Side-chain substitutions in a minibinder against an LTD domain-containing protein

How can a small protein hold a surface that mixes charges, aromatic rings and a loop with few large side chains to grip? This site on an LTD domain-containing protein offers glutamates and tyrosines on its strands, next to a loop of proline, serine and glycine flanked by basic residues. Its polar groups already have water for a partner, so a binder must replace the hydrogen bonds it displaces.

Target sequence: MRIRLAATTAAAAGTLIALTAVPAQAAEYTSALKIRGVQYDAPGSDSNNCATGNTDEEYLTIKNYSSTKTVNLKGYAVEDAAGNYYEFPANHYLQPGDYVKLRGGHGTDSDAKNVAYRDNCNFMWNNDKDTIYVYKPSGSRADVHSYTKSGSDPDRNGYIKFHS

Starting binder, 77 residues: QKLSGYDSPEGKKLRRNFFRDFPEGNSFGLFDDPTPESIRSKLSQISTEILEKMAEFFREKNPEIYRLIMEELERQR

Here is the predicted structure of the unmutated complex.
């Protein structure tokens, strides 16, 4: 017997996931925004104190990989494994191929320079390992990457690139 | 009209937690348009087995979403 029934059975199993049957990894990357890289360990003092630390030298880059569509960053959010959280609070139109640098510490946000600050003097990205989540305003994931210093940073320069 | 509490910190966290537990839903757009009509349409494409797991997730966390899931489970019987 031809397996129309098996296709139906696979569709029932795939109905679990097959209507969304893009493999979970591919499904997580349907957004144009992806994590480009992270400066998780910048030179200087690692004090959790904006006056004496280098919190603003720690940053995340998120790139718009669309060749044609502008993405509004408002409502997109970033989170780490420990639950530290940042949400872009205002309109910021990220052009195709551009990336935003999300820095720690305090500074002046600039749409023209594609720079935003978390306004938080605590380091967010752990020096030995972490997971970086980027969420769409709906709450679904735009991108997710994990890193370890030992496995992900062969040059030991404190920077990891996730997406080519 | 959006679901009640959709833009609250609690609502945002609930949706992030949901998609962490159900990563298959990331491509499905369940909350891309957060009206009950759009959500019903998306739910109608989800299997009974997954809907039952989603119902358990929302049962104590969001009565409005839970009700929409239970309505679709009844329709699929």
């Amino acid at each position: 017997m031809r397996i129309r029934l098996a296709a139906t059975t696979a569709a029932a199993a795939g109905t679990l996931i097959a209507l969304t049957a893009v493999p979970a990894q591919a499904a997580e990357y349907t957004s144009a925004l992806k994590i480009r890289g992270v400066q998780y360990d910048a030179p200087g003092s690692d004090s959790n104190n904006c006056a004496t630390g280098n919190t603003d030298e720690e940053y995340l880059t998120i790139k718009n990989y669309s060749s044609t569509k502008t993405v509004n960053l408002k409502g997109y959010a970033v989170e780490d494994a420990a639950g530290n959280y940042y949400e872009f609070p205002a309109n910021h139109y990220l052009q195709p191929g551009d990336y935003v640098k999300l820095r720690g510490g305090h500074g002046t946000d600039s749409d023209a320079k594609n720079v935003a600050y978390r306004d938080n003097c605590n380091f967010m990205w752990n020096n030995d390992k972490d997971t970086i989540y980027v969420y769409k305003p709906s709450g679904s994931r735009a991108d997710v990457h994990s890193y370890t210093k030992s496995g992900s940073d062969p040059d030991r320069n404190g920077y990891i690139k996730f997406h080519s | 009209q959006k679901l009640s509490g959709y833009d609250s910190p609690e609502g945002k966290k609930l949706r992030r937690n949901f998609f962490r537990d159900f990563p298959e839903g990331n491509s499905f757009g369940l909350f891309d348009d957060p009206t009950p009509e759009s959500i019903r349409s998306k739910l109608s494409q989800i299997s009974t087995e997954i809907l039952e797991k989603m119902a358990e997730f929302f049962r104590e966390k969001n009565p409005e979403i839970y009700r929409l899931i239970m309505e679709e489970l009844e329709r699929q019987r």

All structures and binding effects here are computed, and none is measured in a laboratory.

At the start, the binder's first helix supplies most of the interface. Its K12 forms a salt bridge with target E87, while its R16 and R20 pair with target E79 and lie against nearby tyrosines. Binder R15 and F19, together with loop residue N26, meet the target loop from P137 to R141. Each candidate carries substitutions in the binder and is compared with the working design, the best one so far.

1. What happens when the binder's loop takes P23→I and F31→W? Result: The candidate is far less likely to bind, by the model. Binder P23 and F31 only graze target R141 and S138, respectively, yet the new sequence cannot be placed reliably. Such light contacts do not explain the loss, which may reflect a changed loop shape.

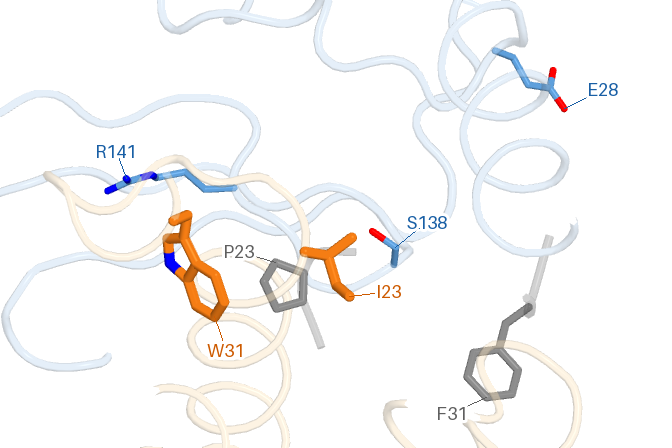
P23→I and F31→W near target E28, S138 and R141, with old side chains gray, new ones orange and target residues blue. Only one of the repeated predictions is pictured each time, with dashes for its possible hydrogen bonds; some don't hold up in repeat predictions, and the text doesn't count them.

2. What about S27→D and F28→L, in the same loop? Result: The candidate is predicted to bind more tightly and becomes the working design. The old residues brush target T20, V22 and A27, whereas both new ones lightly touch target Y29. As the binder shifts, its D32 gains a salt bridge with target K136 and its N26 settles against target S140, although its R16 loses the bridge to target E79. The benefit may come from this repositioning.

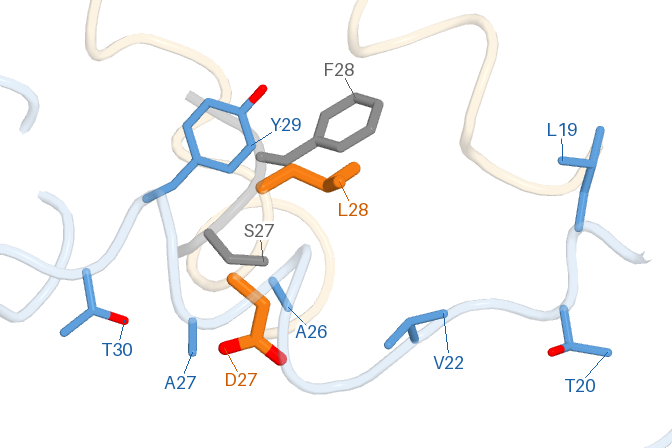
S27→D and F28→L, with target residues including T20, V22, A27 and Y29.

3. How does the first helix respond to K12→Q and R16→T? Result: The model makes binding far less likely and finds no dependable pose. Neutral glutamine cannot reproduce the lysine's salt bridge with target E87, and threonine probably lacks the reach to cover target Y85 and Y135. Either loss could be responsible.

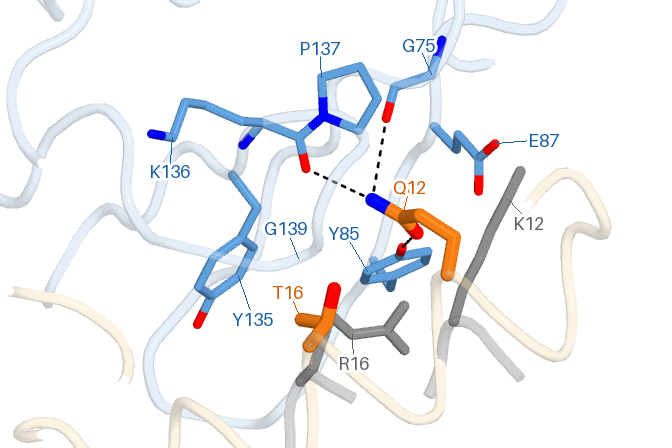
K12→Q and R16→T beside target Y85, E87 and Y135.

4. What do tyrosines do in helix and loop, with R16→Y and D32→Y? Result: This candidate is much less likely to bind, by the model. In the working design, R16 hydrogen-bonds to target Y85, and D32 engages target K136 and S138. With the tyrosines, placement is uncertain. Stiff rings may fit poorly, and the charge that paired with the target lysine is gone.

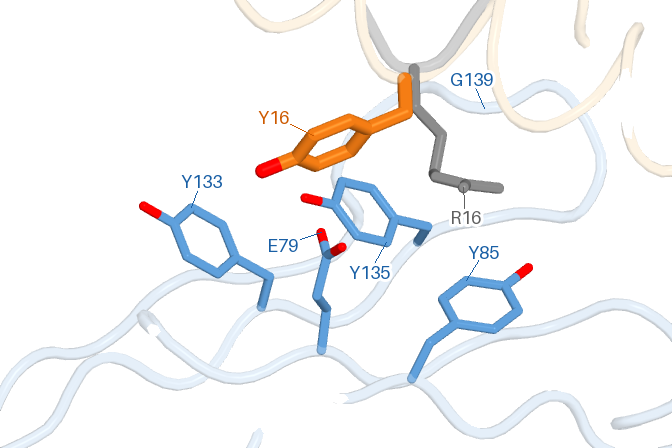
R16→Y laid onto the working design's pose, near target E79, Y85, Y133 and Y135.

5. What follows from N26→W in the loop and K42→F in the second helix? Result: Weaker binding is predicted. The asparagine's hydrogen bond to the backbone of target R141 disappears, as does the lysine's contact with target Y29, and neither aromatic replacement finds a lasting partner. In the shifted pose, binder D32 also releases target K136 and S138. New salt bridges elsewhere apparently do not compensate.

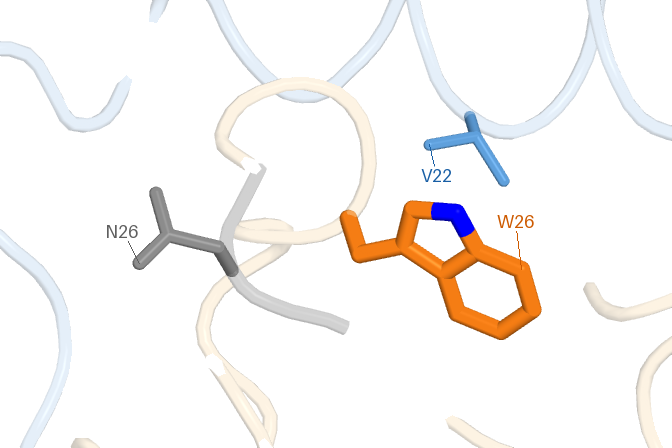
N26→W near target V22, with the old binder laid onto the new pose.

6. How do branched side chains fare, with F19→I in the first helix and L28→V in the loop? Result: Binding becomes far less likely, by the model, and no trustworthy pose emerges. Binder F19 rests on target G139 and S140, while its L28 merely skims target Y29. Glycine leaves backbone exposed for a flat ring to cover, which isoleucine may do poorly, though the valine could share the blame.

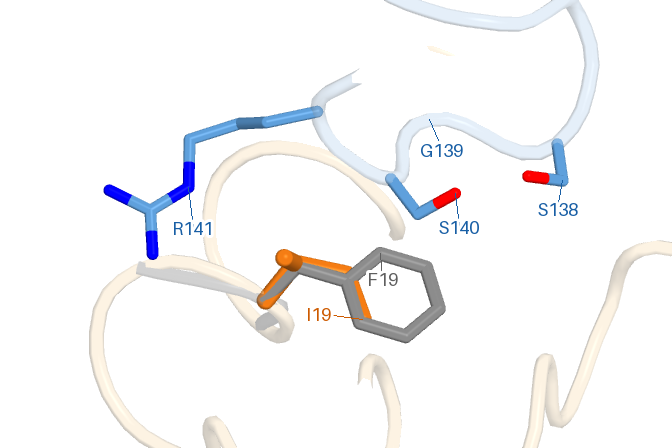
F19→I laid onto the working design's pose, beside target S138, G139, S140 and R141.

7. What is the effect of K12→R and R15→N in the first helix? Result: Predicted binding is about the same, so the working design stays. Arginine preserves the salt bridge with target E87. Asparagine keeps a hydrogen bond to the backbone of target S138 but gives up that to P137, while binder D32 gains one to target S140. Each replacement seems to retain enough of its predecessor's chemistry.

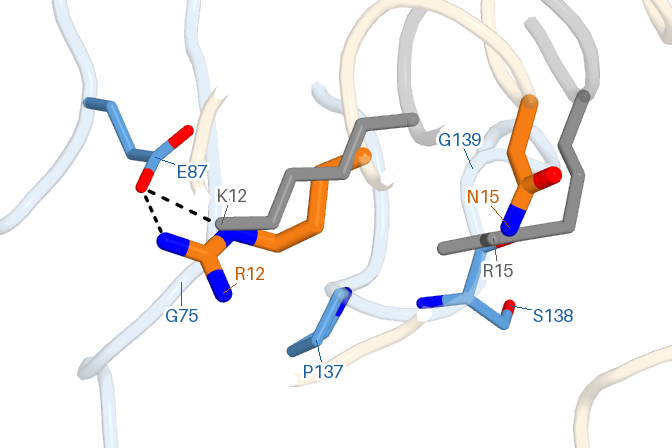
K12→R and R15→N near target E87, P137 and S138.

8. Where do F19→Y in the first helix and S38→V in the second lead? Result: The candidate is predicted to bind more weakly. Tyrosine still covers target G139 and S140, and binder position 38 has no lasting contact before or after. Binder R15 loses its bond to the backbone of target P137, but candidate 7 tolerates that, so the contacts offer no clear explanation.

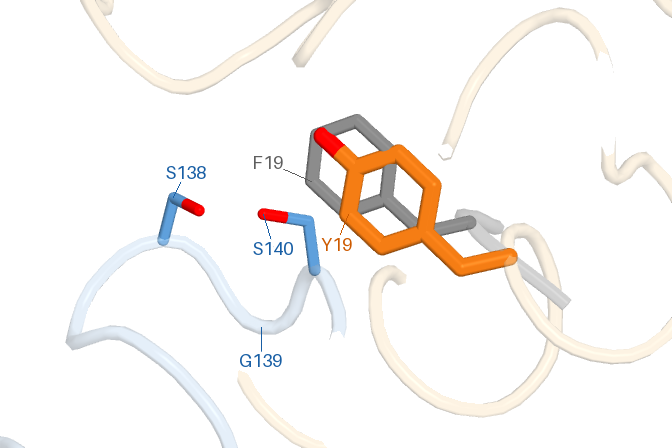
F19→Y against target S138, G139 and S140.

9. What comes of the loop substitutions Y6→Q and N26→E? Result: Much weaker binding is predicted. Glutamate keeps the backbone hydrogen bond to target R141 and adds salt bridges with target R2 and R141, but the pose moves and binder position 6 leaves target S138. That loss, or the cost of stripping water from a charge, may outweigh the new pairings.

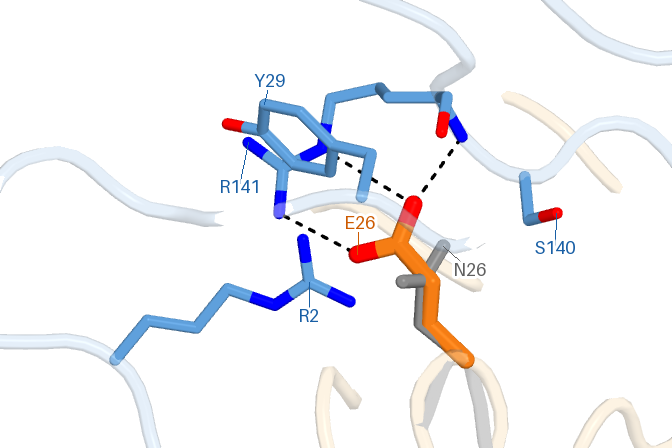
N26→E with target R2, Y29, S140 and R141, the old binder laid onto the new pose.

10. What if the first helix takes R16→P and the loop F31→L? Result: By the model, the candidate is far less likely to bind, and its placement is unresolved. Proline cannot reach across target Y85 and Y135 as arginine does, and it tends to disrupt helices. It is the likelier cause, since binder F31 only grazes target S138.

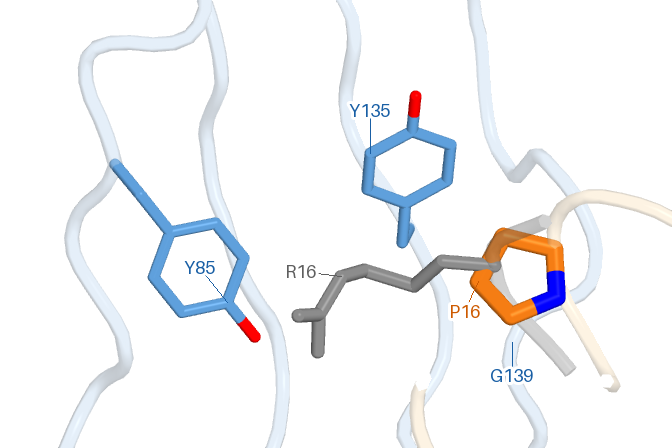
R16→P near target Y85, Y135 and G139.

11. How do R15→Y in the first helix and D32→L in the loop compare? Result: The model rates binding much less likely, with no reliable arrangement of the chains. Both original residues hydrogen-bond to the target loop around S138, and the aspartate also pairs with target K136. A leucine side chain can do neither, and tyrosine may not match the arginine's geometry.

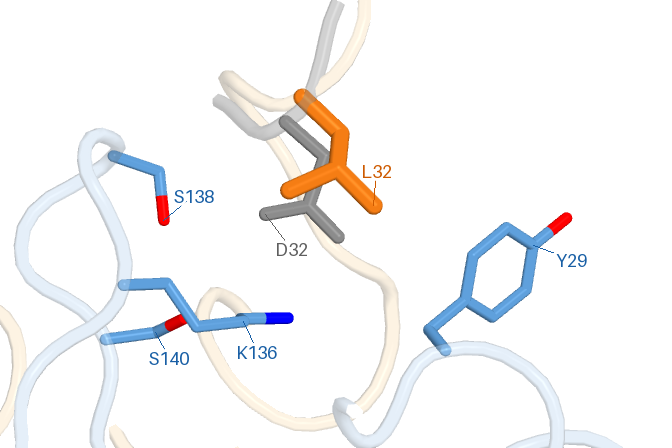
D32→L laid onto the working design's pose, near target K136, S138 and S140.

12. What changes with D21→K in the first helix and N26→H in the loop? Result: Tighter binding is predicted, and both substitutions enter the working design. In a shifted pose, histidine retains the contact with target S140 and the backbone bond to R141, and now also rests against that arginine. Binder position 21 has no persistent target contact, though its charge reversal could act indirectly.

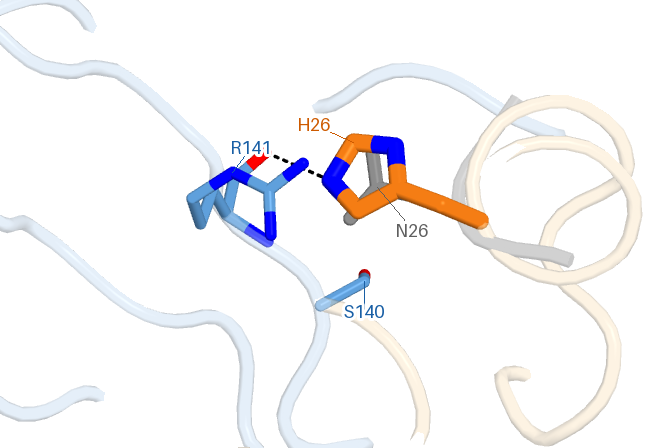
N26→H beside target S140 and R141.

13. What happens in the loop with G25→L and a return to asparagine, H26→N? Result: This candidate is predicted to bind more tightly and takes over as the working design. Asparagine keeps the histidine's contacts and adds target Y29. As the pose adjusts, binder D27 hydrogen-bonds to target T30, while binder Y6 eases away from target S138. Leucine has no steady partner, so any contribution may come from restricting a loop that glycine leaves flexible.

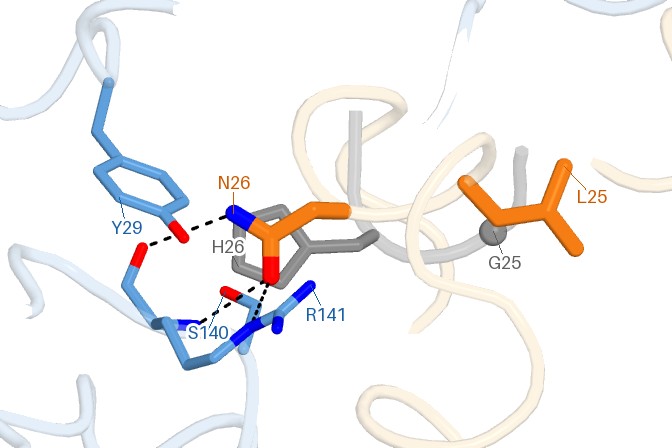
H26→N and G25→L near target Y29, S140 and R141, the old binder laid onto the new pose.

14. How does Y6→E, in the opening loop, combine with K12→R in the first helix? Result: The pair weakens predicted binding. Arginine keeps the bridge to target E87 and also touches G75 and P137. Glutamate loses the tyrosine's faint contact with the target loop, and binder D27 loses its bond to target T30. Since candidate 7 tolerates K12→R, suspicion leans toward the glutamate.

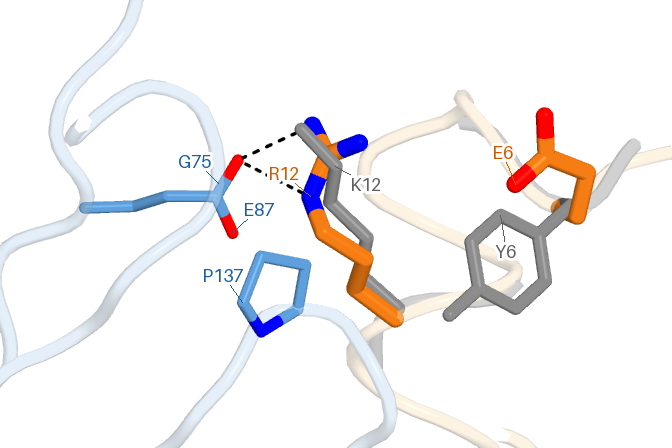
K12→R and Y6→E with target G75, E87 and P137, the old binder laid onto the new pose.

15. What do R16→Y and F19→Q do in the first helix? Result: They leave the candidate far less likely to bind, by the model, and without a settled pose. The arginine's fit against target Y85 and Y135 and the phenyl ring's fit over target G139 and S140 are altered together. A bulky ring may suit the first spot poorly, and a polar amide the second.

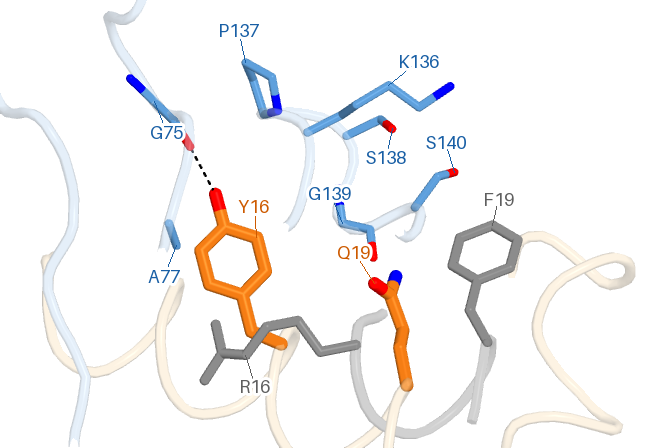
R16→Y and F19→Q near target G75, A77 and the loop from K136 to S140.

16. And R16→L with R20→Y, a helical turn apart? Result: The candidate is about as likely to bind, by the model, and is not carried forward. Leucine still lies against target Y85 and Y135, suggesting that nonpolar contact is much of what arginine supplies here. Tyrosine gives up target E79 and Y135 for target R4, L5 and A6 in a shifted pose, so gains may be offsetting losses.

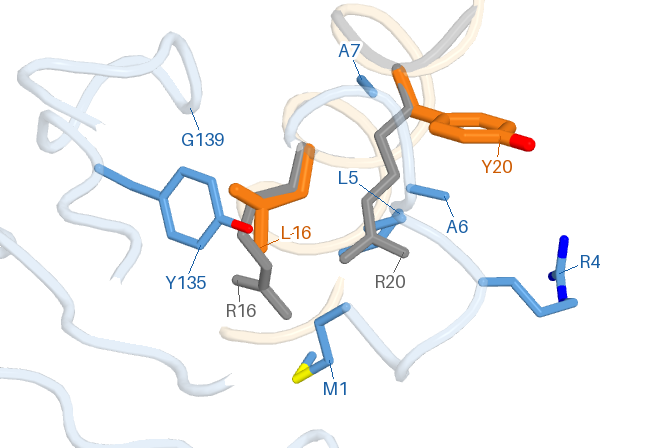
R20→Y and R16→L near target R4, L5, A6 and Y135, the old binder laid onto the new pose.

17. What follows from Y6→F and N26→A in the loops? Result: The candidate is predicted to bind much more weakly. Alanine touches target E28 in place of Y29, S140 and R141, losing the backbone hydrogen bond, and phenylalanine holds no stable contact. Binder D32 also parts from target K136. The missing polar groups may help keep the binder aligned.

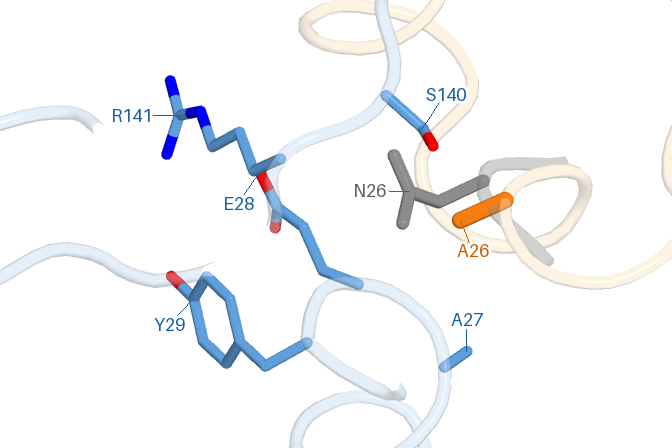
N26→A among target A27, E28, Y29, S140 and R141.

18. How do R15→V in the first helix and I50→V in the third fare? Result: Predicted binding is far weaker. Valine at position 15 touches target G139, but its side chain cannot hydrogen-bond to the backbone of target P137 or S138. The binder moves, and its D32 loses target K136. The lost bonds are a plausible cause, although position 50, with no steady target contact, could affect the fold.

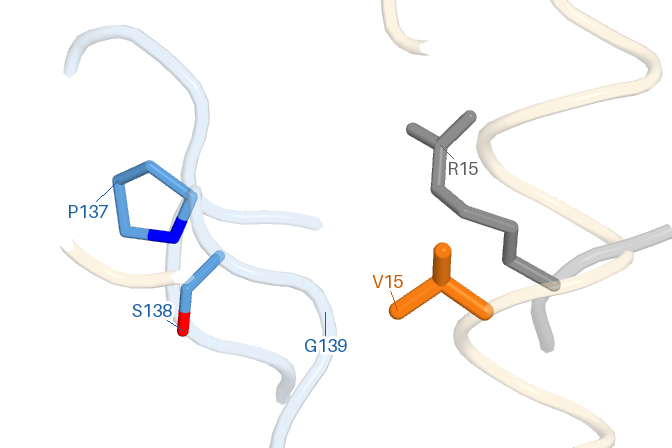
R15→V beside target P137, S138 and G139.

The best design overall is candidate 13, which differs from the start by D21→K, G25→L, S27→D and F28→L. By the model, it is far more likely to bind than the start, and its interface is predicted with confidence.

Final binder: QKLSGYDSPEGKKLRRNFFRKFPELNDLGLFDDPTPESIRSKLSQISTEILEKMAEFFREKNPEIYRLIMEELERQR

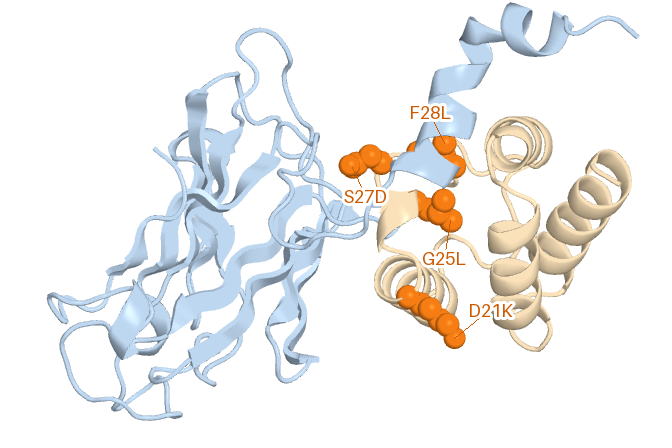
The final complex, with the target pale blue, the binder pale orange and side chains that differ from the start as orange spheres.

What, then, does this target want? Along the binder's first helix, the predictions favor a positive charge at 12 for target E87, a hydrogen-bond donor at 15 for the backbone around target S138, and phenylalanine at 19 over target G139 and S140. Binder position 16 suits a side chain with aliphatic reach toward target Y85 and Y135, and arginine at 20 pairs with target E79. Arginine serves at 16, with leucine comparable in the candidate that also has tyrosine at 20.

In the binder's loop, the predictions favor asparagine or histidine at 26 for the backbone of target R141, aspartate at 27 for target T30, and aspartate at 32 for target K136 and S138. They disfavor candidates with threonine, proline or tyrosine at 16, valine or tyrosine at 15, tryptophan, alanine or glutamate at 26, or replacements of binder Y6, F19, F31 or D32. Because substitutions come in pairs, each preference is an inference. Together they suggest that a close fit to the target loop's backbone is worth more than added bulk or extra salt bridges.